The target is an HPt (histidine-containing phosphotransfer) domain protein from Pseudomonas: MSGLKLIDEAVLERLAAETSNAMLERMINMFVLEAQRRMDAMLGKLAEMDCHGVEDEAHTLKSNAATFGANQLSALARELELACKRLDKERVAQLLPETEETLQETLAVYRQRFNIKQSA

The starting binder is an antibody Fv: VH: QVQLKESGPGILQPSQTLSLTCSFSGFSFRPSDDAISWIRQPSGKGLEWLAHIWSDDDKSYNPSLKSRLKISKDTSNNQVFLKITSVDTADTATYYCVQPKGSYWGQGTSVTVSS VL: DIVLTQSPGSLAVSLGQRATISCRASESSNEYIEYYIHWYQQKPGQPPKLLIYRNDIRASGIPDRFSGSGSRTDFTLTINPVEADDVATYYCQQLDFVSMTFGAGTKLEIK

This is the structural model for those sequences.
């Protein structure tokens, strides 16, 4: 965690080069919404006592975060996925608050750098 | 159909150990998805969580009661057990076993600790 | 760790009126995390019955006069309109893989 940047600019630059700056901004808008949805779904699976469901949501968040250069968030989502695979319920409970905090810090950076205006 | 049924001694005396059994059916008690919980309710009062047990034998307890609680299972017979040591009259309650994932509750078993 | 505080402890509502029941979760050290809560109805001599799960989703077979709202630390169960069959005690619940907690309950009566 401590060696990772919150946002990897090289990933964003590559995505813009492969598509366009306008397309990148649209993709980041969708990522911001989707990342929050994955976190909410993860907490929903927790509330349903569904360890496999938390694993699946963490796996998706890990992949989406990595795609858009959110490396700290992706690393936490990976730790969460692995804890679920081990059925380590206490570790899952410990990781969720840290993952939510890192998510909100990450989304704040994207909102500052891009024009994100989808919800209230 | 998911069904849970509690059984217990009905009445016991202070200082004894309360032993409860939850017999369940209608779900496979899978390691990653299935847990059984014990919850109690004194007459006219609220609900108090006691313990969780998962099919992989992972366990958690209400911290205020942890020193007196022991949860266990016999998966081959579809049973979960709860023991409460050193009971007193404050342990008088209806005891429920619950499958929290689907929110399936047993009918409860009444336990009275008589002085 | 989490304490759920329900208010009021009891209320009396006329048939056809709105009943509002509050559940407040104690603040966690992490101000961002938003754990879900569930709402239960319990009638005398019966186990609790799930009404609303994950804050605002009605359980199967629950009429739409029951609704849930709120997030983070402040949650509300609304019954509108109240019917005679709604006389019961209502509980909020929060749980995770390693713990479970309930509010103290709110008793609804018809006046």
């Amino acid at each position: 965690m401590s060696g990772l940047k919150l946002i990897d600019e090289a990933v964003l630059e590559r995505l813009a080069a492969e598509t366009s700056n306008a397309m990148l901004e649209r993709m980041i808008n969708m990522f911001v919404l989707e990342a929050q949805r994955r976190m909410d779904a993860m907490l929903g699976k927790l509330a349903e006592m569904d360890c496999h469901g938390v694993e699946d949501e963490a796996h998706t968040l890990k992949s989406n975060a990595a795609t858009f250069g959110a490396n700290q968030l992706s690393a936490l989502a990976r730790e969460l996925e692995l804890a679920c695979k081990r059925l380590d319920k206490e570790r899952v409970a410990q990781l969720l608050p840290e993952t939510e905090e890192t998510l909100q810090e990450t989304l704040a950076v994207y909102r500052q750098r891009f024009n994100i205006k989808q919800s209230a | 159909q998911v069904q849970l049924k509690e059984s217990g001694p009905g009445i016991l005396q202070p200082s004894q150990t309360l032993s409860l059994t939850c017999s369940f059916s209608g779900f496979s008690f899978r390691p990653s998805d299935d847990a059984i919980s014990w919850i109690r309710q004194p007459s006219g009062k609220g609900l108090e969580w006691l313990a969780h047990i998962w099919s992989d034998d992972d366990k958690s307890y209400n911290p205020s009661l942890k020193s007196r609680l022991k949860i266990s299972k016999d998966t081959s017979n579809n049973q979960v057990f709860l023991k409460i040591t050193s009971v007193d009259t404050a342990d008088t309650a209806t005891y429920y076993c619950v499958q929290p994932k689907g929110s399936y509750w047993g009918q409860g078993t009444s336990v009275t600790v008589s002085s | 760790d989490i304490v759920l505080t329900q208010s009021p402890g009891s209320l009396a509502v006329s048939l056809g009126q709105r009943a509002t029941i509050s559940c407040r979760a104690s603040e966690s050290s992490n101000e961002y995390i938003e754990y879900y809560i569930h709402w239960y109805q319990q009638k005398p001599g019966q186990p609790p019955k799930l009404l609303i799960y994950r804050n605002d989703i009605r359980a199967s077979g629950i009429p739409d006069r029951f609704s849930g709202s709120g997030s983070r630390t402040d949650f509300t169960l609304t019954i509108n309109p109240v019917e005679a069959d709604d006389v019961a005690t209502y509980y909020c619940q929060q749980l995770d893989f390693v713990s479970m907690t309930f509010g103290a309950g709110t008793k609804l009566e018809i006046k």

The site is mostly helical. It runs from D40 through L43, L46 and A47 into a loop carrying M49 and D50, and takes in L87, K89 and an acidic stretch around E100. Binder residues are always marked heavy or light and numbered sequentially along each chain, while unmarked residues belong to the target.

Every structure and effect on binding here is a model's prediction, and nothing has been measured. Each step mutates the baseline, the best design so far, and is compared with it.

Step 1 changes A to I at heavy position 35 and D to I at light position 96. With these applied, binding is presumably much reduced. Heavy I35 packs against M49, which alanine only grazed, but heavy H52 and heavy W54 lose that methionine, perhaps crowded out. Light I96 gives up the aspartate's contact with L46, and the backbone hydrogen bond from heavy S32 to C51 disappears.

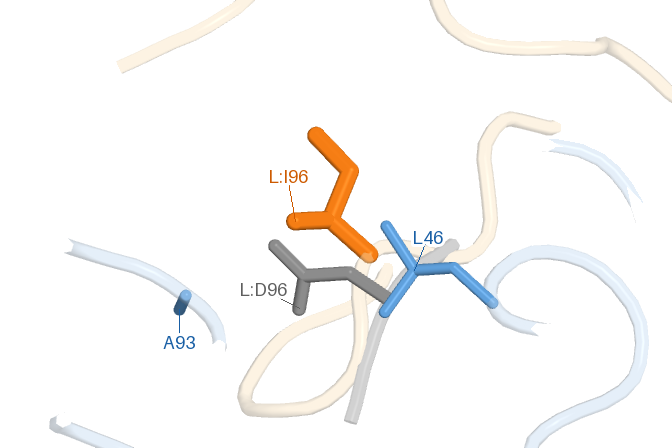
D to I at light 96 near L46 and A93, with the old side chain gray, the new one orange and target residues blue. In every panel, a dashed line is a polar contact in that particular model; some don't hold up in repeat predictions, and the text doesn't count them.

Step 2 tries S to K at heavy 32 and Y to E at light 35. Incorporating them is predicted to reduce affinity. The lysine trades the C51 hydrogen bond for contact with L87, and heavy D58 loses its salt bridge to K89. Light Y35 lay against L43 and L46, a greasy surface that probably offers glutamate little, and those contacts vanish.

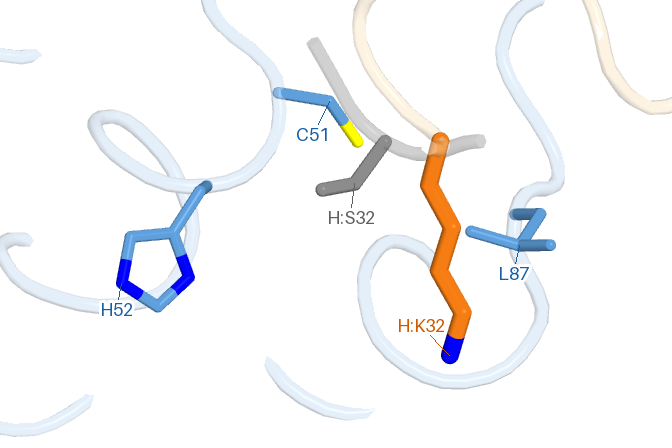
S to K at heavy 32, with the target's C51, H52 and L87.

When you put in step 3's S to D at heavy 32, E to Q at light 34 and L to G at light 95, predicted affinity falls. Light Q34 gains contact with L43 and a backbone hydrogen bond to E100, but heavy D32 loses C51. Glycine has no side chain to replace the leucine against M49, a plausible cost.

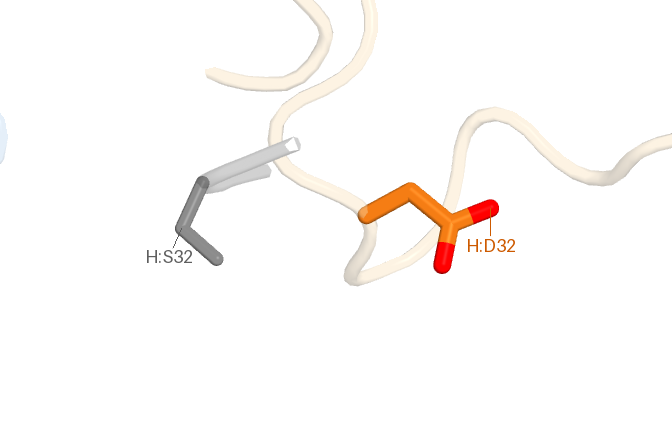
S to D at heavy 32, with the old binder laid onto the new pose and no target residue close enough to draw.

Step 4 brings D to N at heavy 33, W to Y at heavy 54 and E to R at light 34. With these, binding is presumably maintained. Asparagine removes a negative charge near D50, and arginine forms salt bridges with D40 and E100 where glutamate only brushed L43. Those apparent gains may be offset as heavy Y54 and heavy H52 lose M49 and heavy S32 loses C51. The baseline stays.

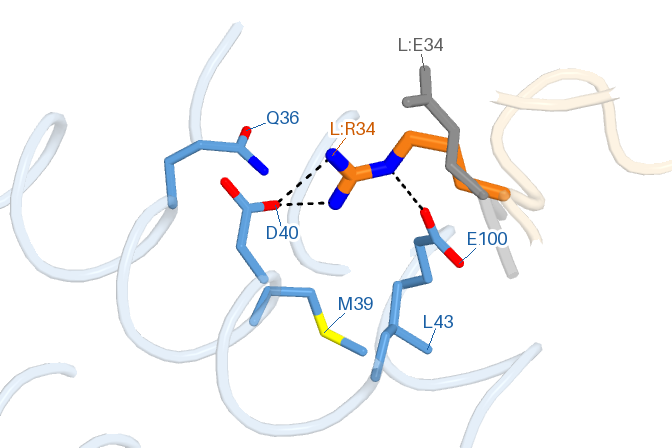
E to R at light 34, with D40, L43 and E100.

Step 5 makes three light mutations: Y to I at 32, R to Q at 54 and V to I at 98. Incorporating them is expected to reduce affinity sharply. The original residues touched E101 and Q104, formed a salt bridge with E48, and rested on K89 and E90, respectively. The variant cannot be placed reliably, so losing the charge pair is only a possible cause.

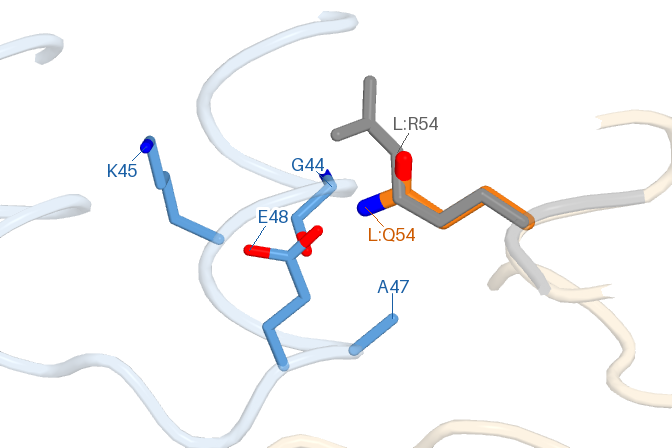
R to Q at light 54, laid onto the earlier design's pose near G44 and E48.

When you put in step 6's D to E at heavy 58, K to M at heavy 101 and Y to R at light 32, predicted affinity plunges. The mutations lengthen a salt-bridge partner of K89, remove a positive charge near D50 and replace the ring against E101 and Q104. The binding position is again uncertain, leaving no new contacts to interpret.

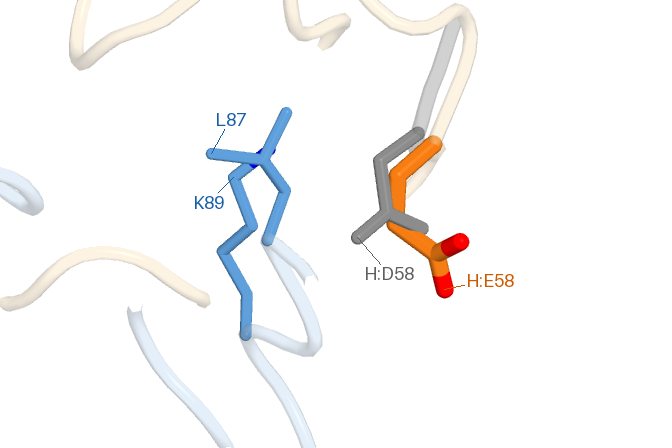
D to E at heavy 58, laid onto the earlier design's pose near L87 and K89.

Step 7 changes P to I at heavy 31 and D to Y at heavy 33. With both applied, binding presumably stays about level. Tyrosine removes the charge near D50, leans on C51 and L87, and hydrogen bonds to K89. However, isoleucine loses proline's faint contacts with L87 and K89, and heavy S32 lets go of C51. Neither mutation is kept.

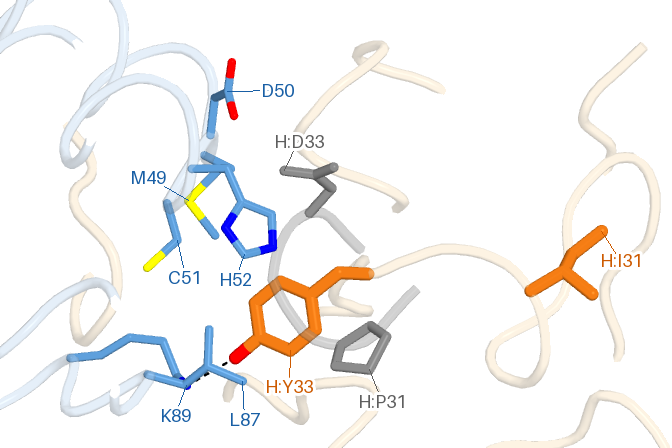
D to Y at heavy 33 and P to I at heavy 31, with D50, C51, L87 and K89.

Step 8 combines D to E at heavy 56, Y to F at light 36 and H to D at light 38. Incorporating these is predicted to cut affinity severely. Heavy D56 paired with K89, while light Y36 and light H38 hydrogen bonded to the backbone at D40 and A47. Neither phenylalanine nor charged aspartate has a side-chain donor, which may matter, though the model finds no dependable arrangement.

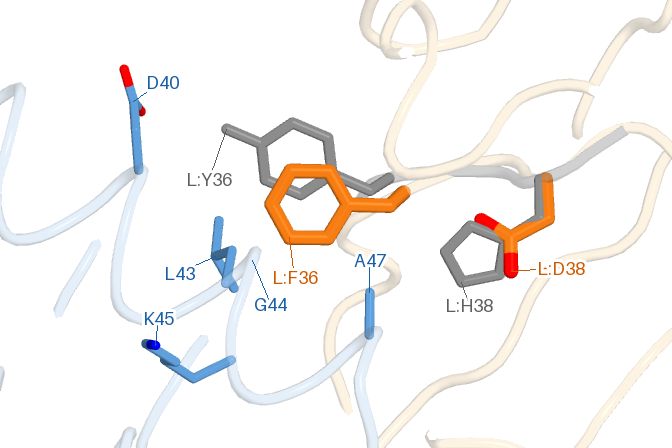
Y to F at light 36 and H to D at light 38, laid onto the earlier design's pose near D40 and A47.

When you put in step 9's D to E at heavy 56 and F to Y at light 97, computed affinity falls steeply. Glutamate keeps the L87 contact and K89 salt bridge. Light F97 nestled among L46, M49, D50, C51, V54, K89 and V92, but tyrosine loses D50 and V54, and light D96 slips off L46. The added hydroxyl may fit poorly in this largely nonpolar pocket.

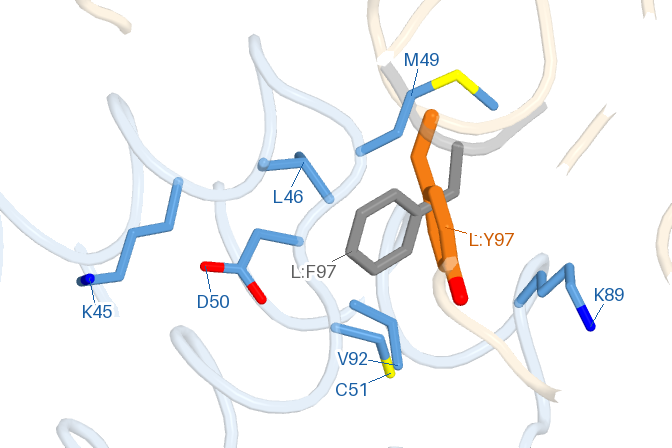
F to Y at light 97, among L46, M49, C51 and V92.

Step 10 makes D to N at heavy 33, I to Q at light 33 and E to R at light 34. With these applied, binding is presumably enhanced, and all three enter the baseline. As in step 4, the negative charge near D50 goes and arginine bridges D40 and E100. Glutamine gives up isoleucine's packing on L43, L96 and E100 and only skims P97, while arginine packs against L43 and E100. The difference from step 4 could reflect the glutamine, the retained heavy W54, or both.

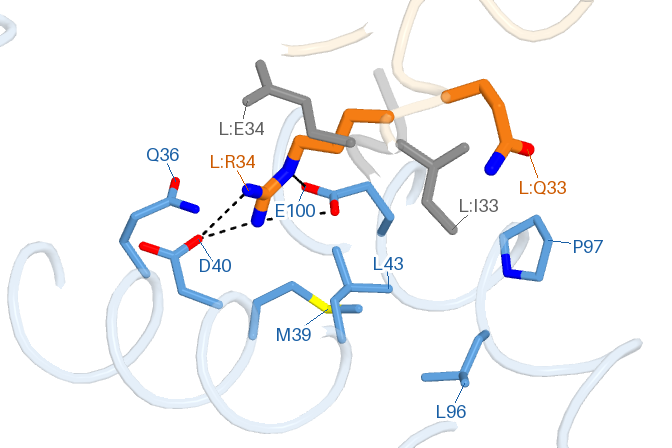
E to R at light 34 and I to Q at light 33, with D40, L43, P97 and E100.

Step 11 changes A to V at heavy 35 and K to R at heavy 101. Incorporating them is predicted to boost affinity, and both carry forward. Valine reaches M49 without displacing heavy H52 or heavy W54, so it may fit better than step 1's isoleucine. Arginine adds a salt bridge to D50, which lysine only rested against. Either could account for the gain.

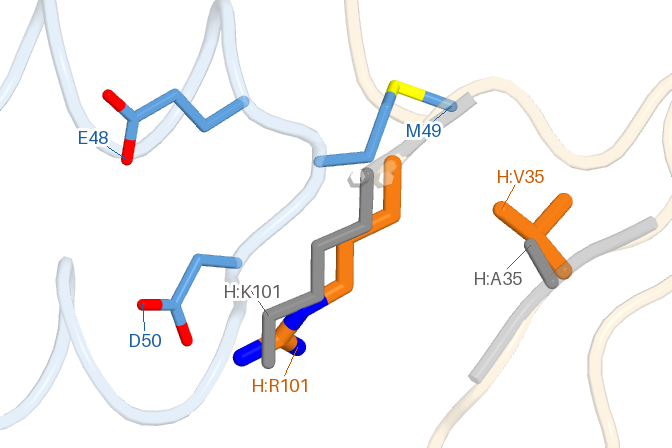
K to R at heavy 101 and A to V at heavy 35, with E48, M49 and D50.

When you put in step 12's V to P at heavy 35, R to T at light 34 and Y to W at light 36, predicted affinity drops a long way. Proline still touches M49, though it may strain the backbone. Threonine hydrogen bonds to E100 but cannot replace the salt bridges. Tryptophan spreads along the helix from D40 to A47, yet loses tyrosine's hydrogen bond to the D40 backbone.

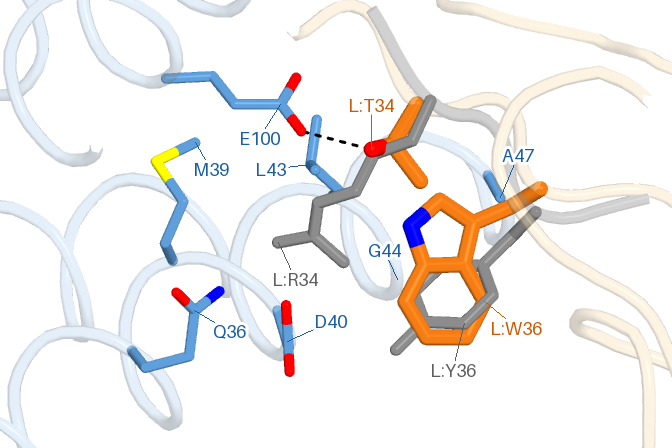
Y to W at light 36 and R to T at light 34, with D40, L43, A47 and E100.

Step 13 tries N to F at heavy 33, L to V at light 95 and F to D at light 97. With these, binding is presumably reduced. The antibody moves to another surface. Heavy 33 leaves L87 and K89, its partners in the current baseline, for a patch around F31 and F68. Light 95 and light 97 leave M49 for T19 and R26, respectively. A charge in place of the pocket-filling ring may make the original site unattractive.

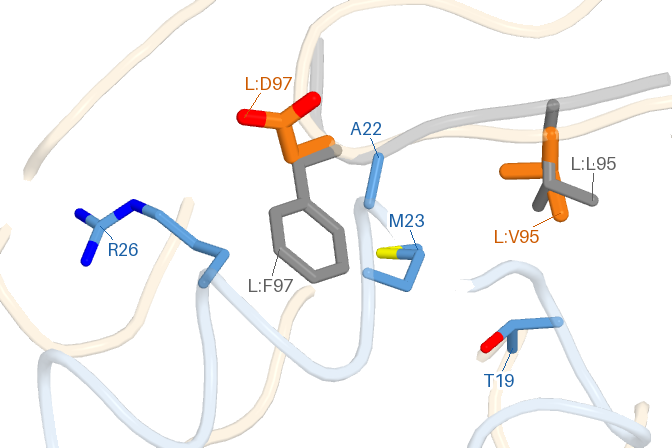
F to D at light 97 and L to V at light 95, with the old binder laid onto the new pose near T19, A22 and R26.

Step 14 mutates three light positions: Y to F at 32, R to S at 54 and F to Y at 97. Incorporating these is expected to reduce affinity greatly. Light F32 shifts from E105 toward E100, and serine swaps the E48 salt bridge for a hydrogen bond. Light Y97 again loses D50 and V54, which strengthens the suspicion from step 9 without isolating the cause.

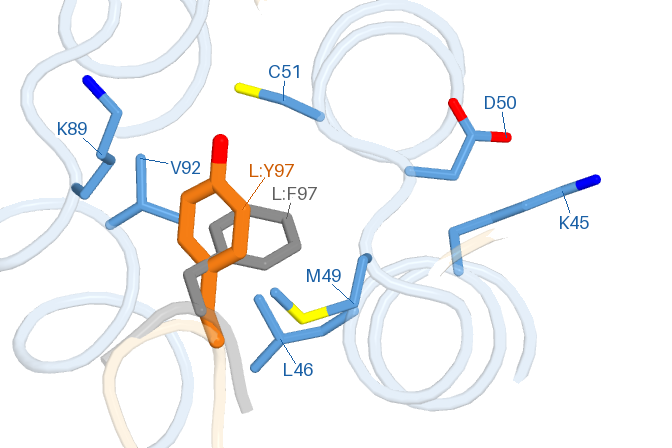
F to Y at light 97, with L46, M49, D50 and V92.

When you put in step 15's S to D at heavy 32 and D to S at light 56, predicted affinity holds. Neither position has a lasting target contact before or after, which probably explains the tolerance. The baseline is unchanged.

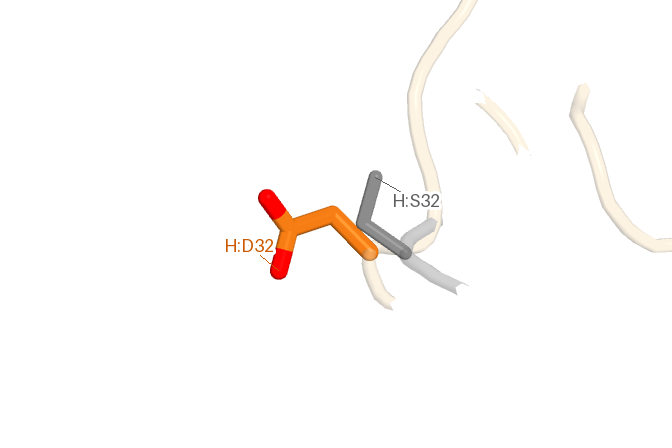
S to D at heavy 32, with no target residue near enough to show.

Step 16 makes D to G at heavy 56, R to Y at heavy 101 and Q to I at light 33. With these applied, binding is presumably weakened. Glycine abandons L87 and the K89 salt bridge, while tyrosine exchanges the D50 salt bridge for packing on E48 and M49. Isoleucine firms up contact with P97, apparently too little to compensate.

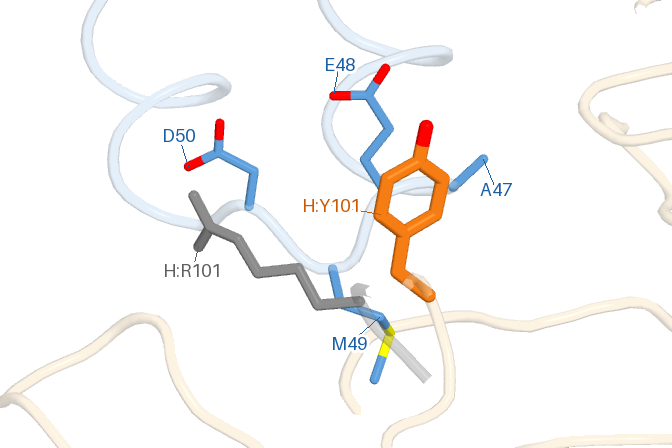
R to Y at heavy 101, with E48, M49 and D50.

Step 17 repeats S to D at heavy 32 and D to S at light 56, adding R to P at heavy 101. Incorporating them is predicted to leave affinity about the same, so the baseline stands. Proline touches E48 and gives up the D50 salt bridge, and light Y36 loses its D40 hydrogen bond. Meanwhile heavy N33 hydrogen bonds to D50, and heavy D32 reaches the target's H52 and L87. Comparison with step 15 suggests the arginine is dispensable in this setting, perhaps because these contacts compensate.

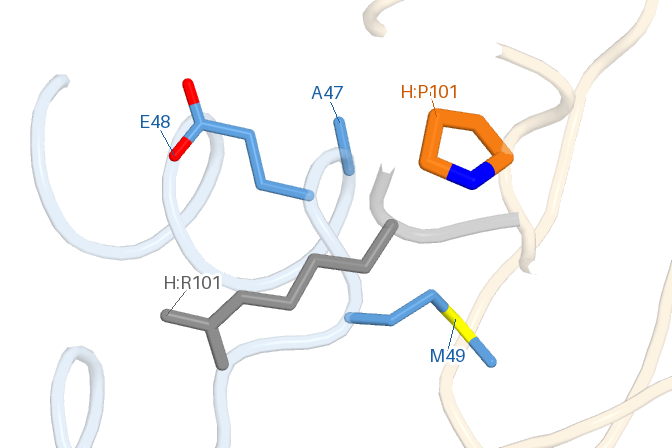
R to P at heavy 101, with the old binder laid onto the new pose near A47, E48 and M49.

The best design comes from step 11, with a confidently modelled interface and better predicted binding than the start. It carries heavy N33, heavy V35, heavy R101, light Q33 and light R34: VH: QVQLKESGPGILQPSQTLSLTCSFSGFSFRPSNDVISWIRQPSGKGLEWLAHIWSDDDKSYNPSLKSRLKISKDTSNNQVFLKITSVDTADTATYYCVQPRGSYWGQGTSVTVSS VL: DIVLTQSPGSLAVSLGQRATISCRASESSNEYQRYYIHWYQQKPGQPPKLLIYRNDIRASGIPDRFSGSGSRTDFTLTINPVEADDVATYYCQQLDFVSMTFGAGTKLEIK

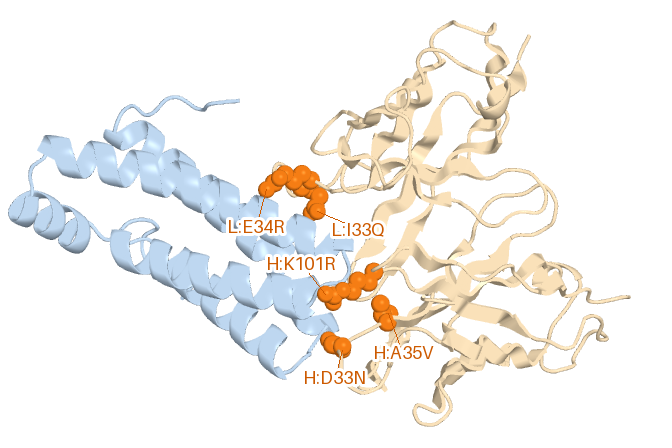
The final complex, with the target pale blue, the binder pale orange and side chains that differ from the start as orange spheres.

Because mutations came in groups, what this target wants is an inference from the overall pattern. The predictions favor a snug nonpolar center, with phenylalanine at light 97 in the pocket lined by L46, V54 and V92. Around M49, they favor leucine at light 95, tryptophan at heavy 54 and a modest valine at heavy 35, alongside heavy H52 and heavy P100.

At the rim, they favor complementary charges: arginine at light 34 for D40 and E100, arginine at light 54 for E48, and aspartates at heavy 56 and heavy 58 for K89. Near D50, the best design has a neutral heavy 33 and an arginine at heavy 101, though the latter looks replaceable. Light Y36 and light H38 supply hydrogen bonds to the helix backbone, and light Y32 covers E101 and Q104.

The predictions argue against adding a hydroxyl or charge at light 97, stripping the packing around M49, or giving up those backbone donors and the charge pairs with E48 and K89.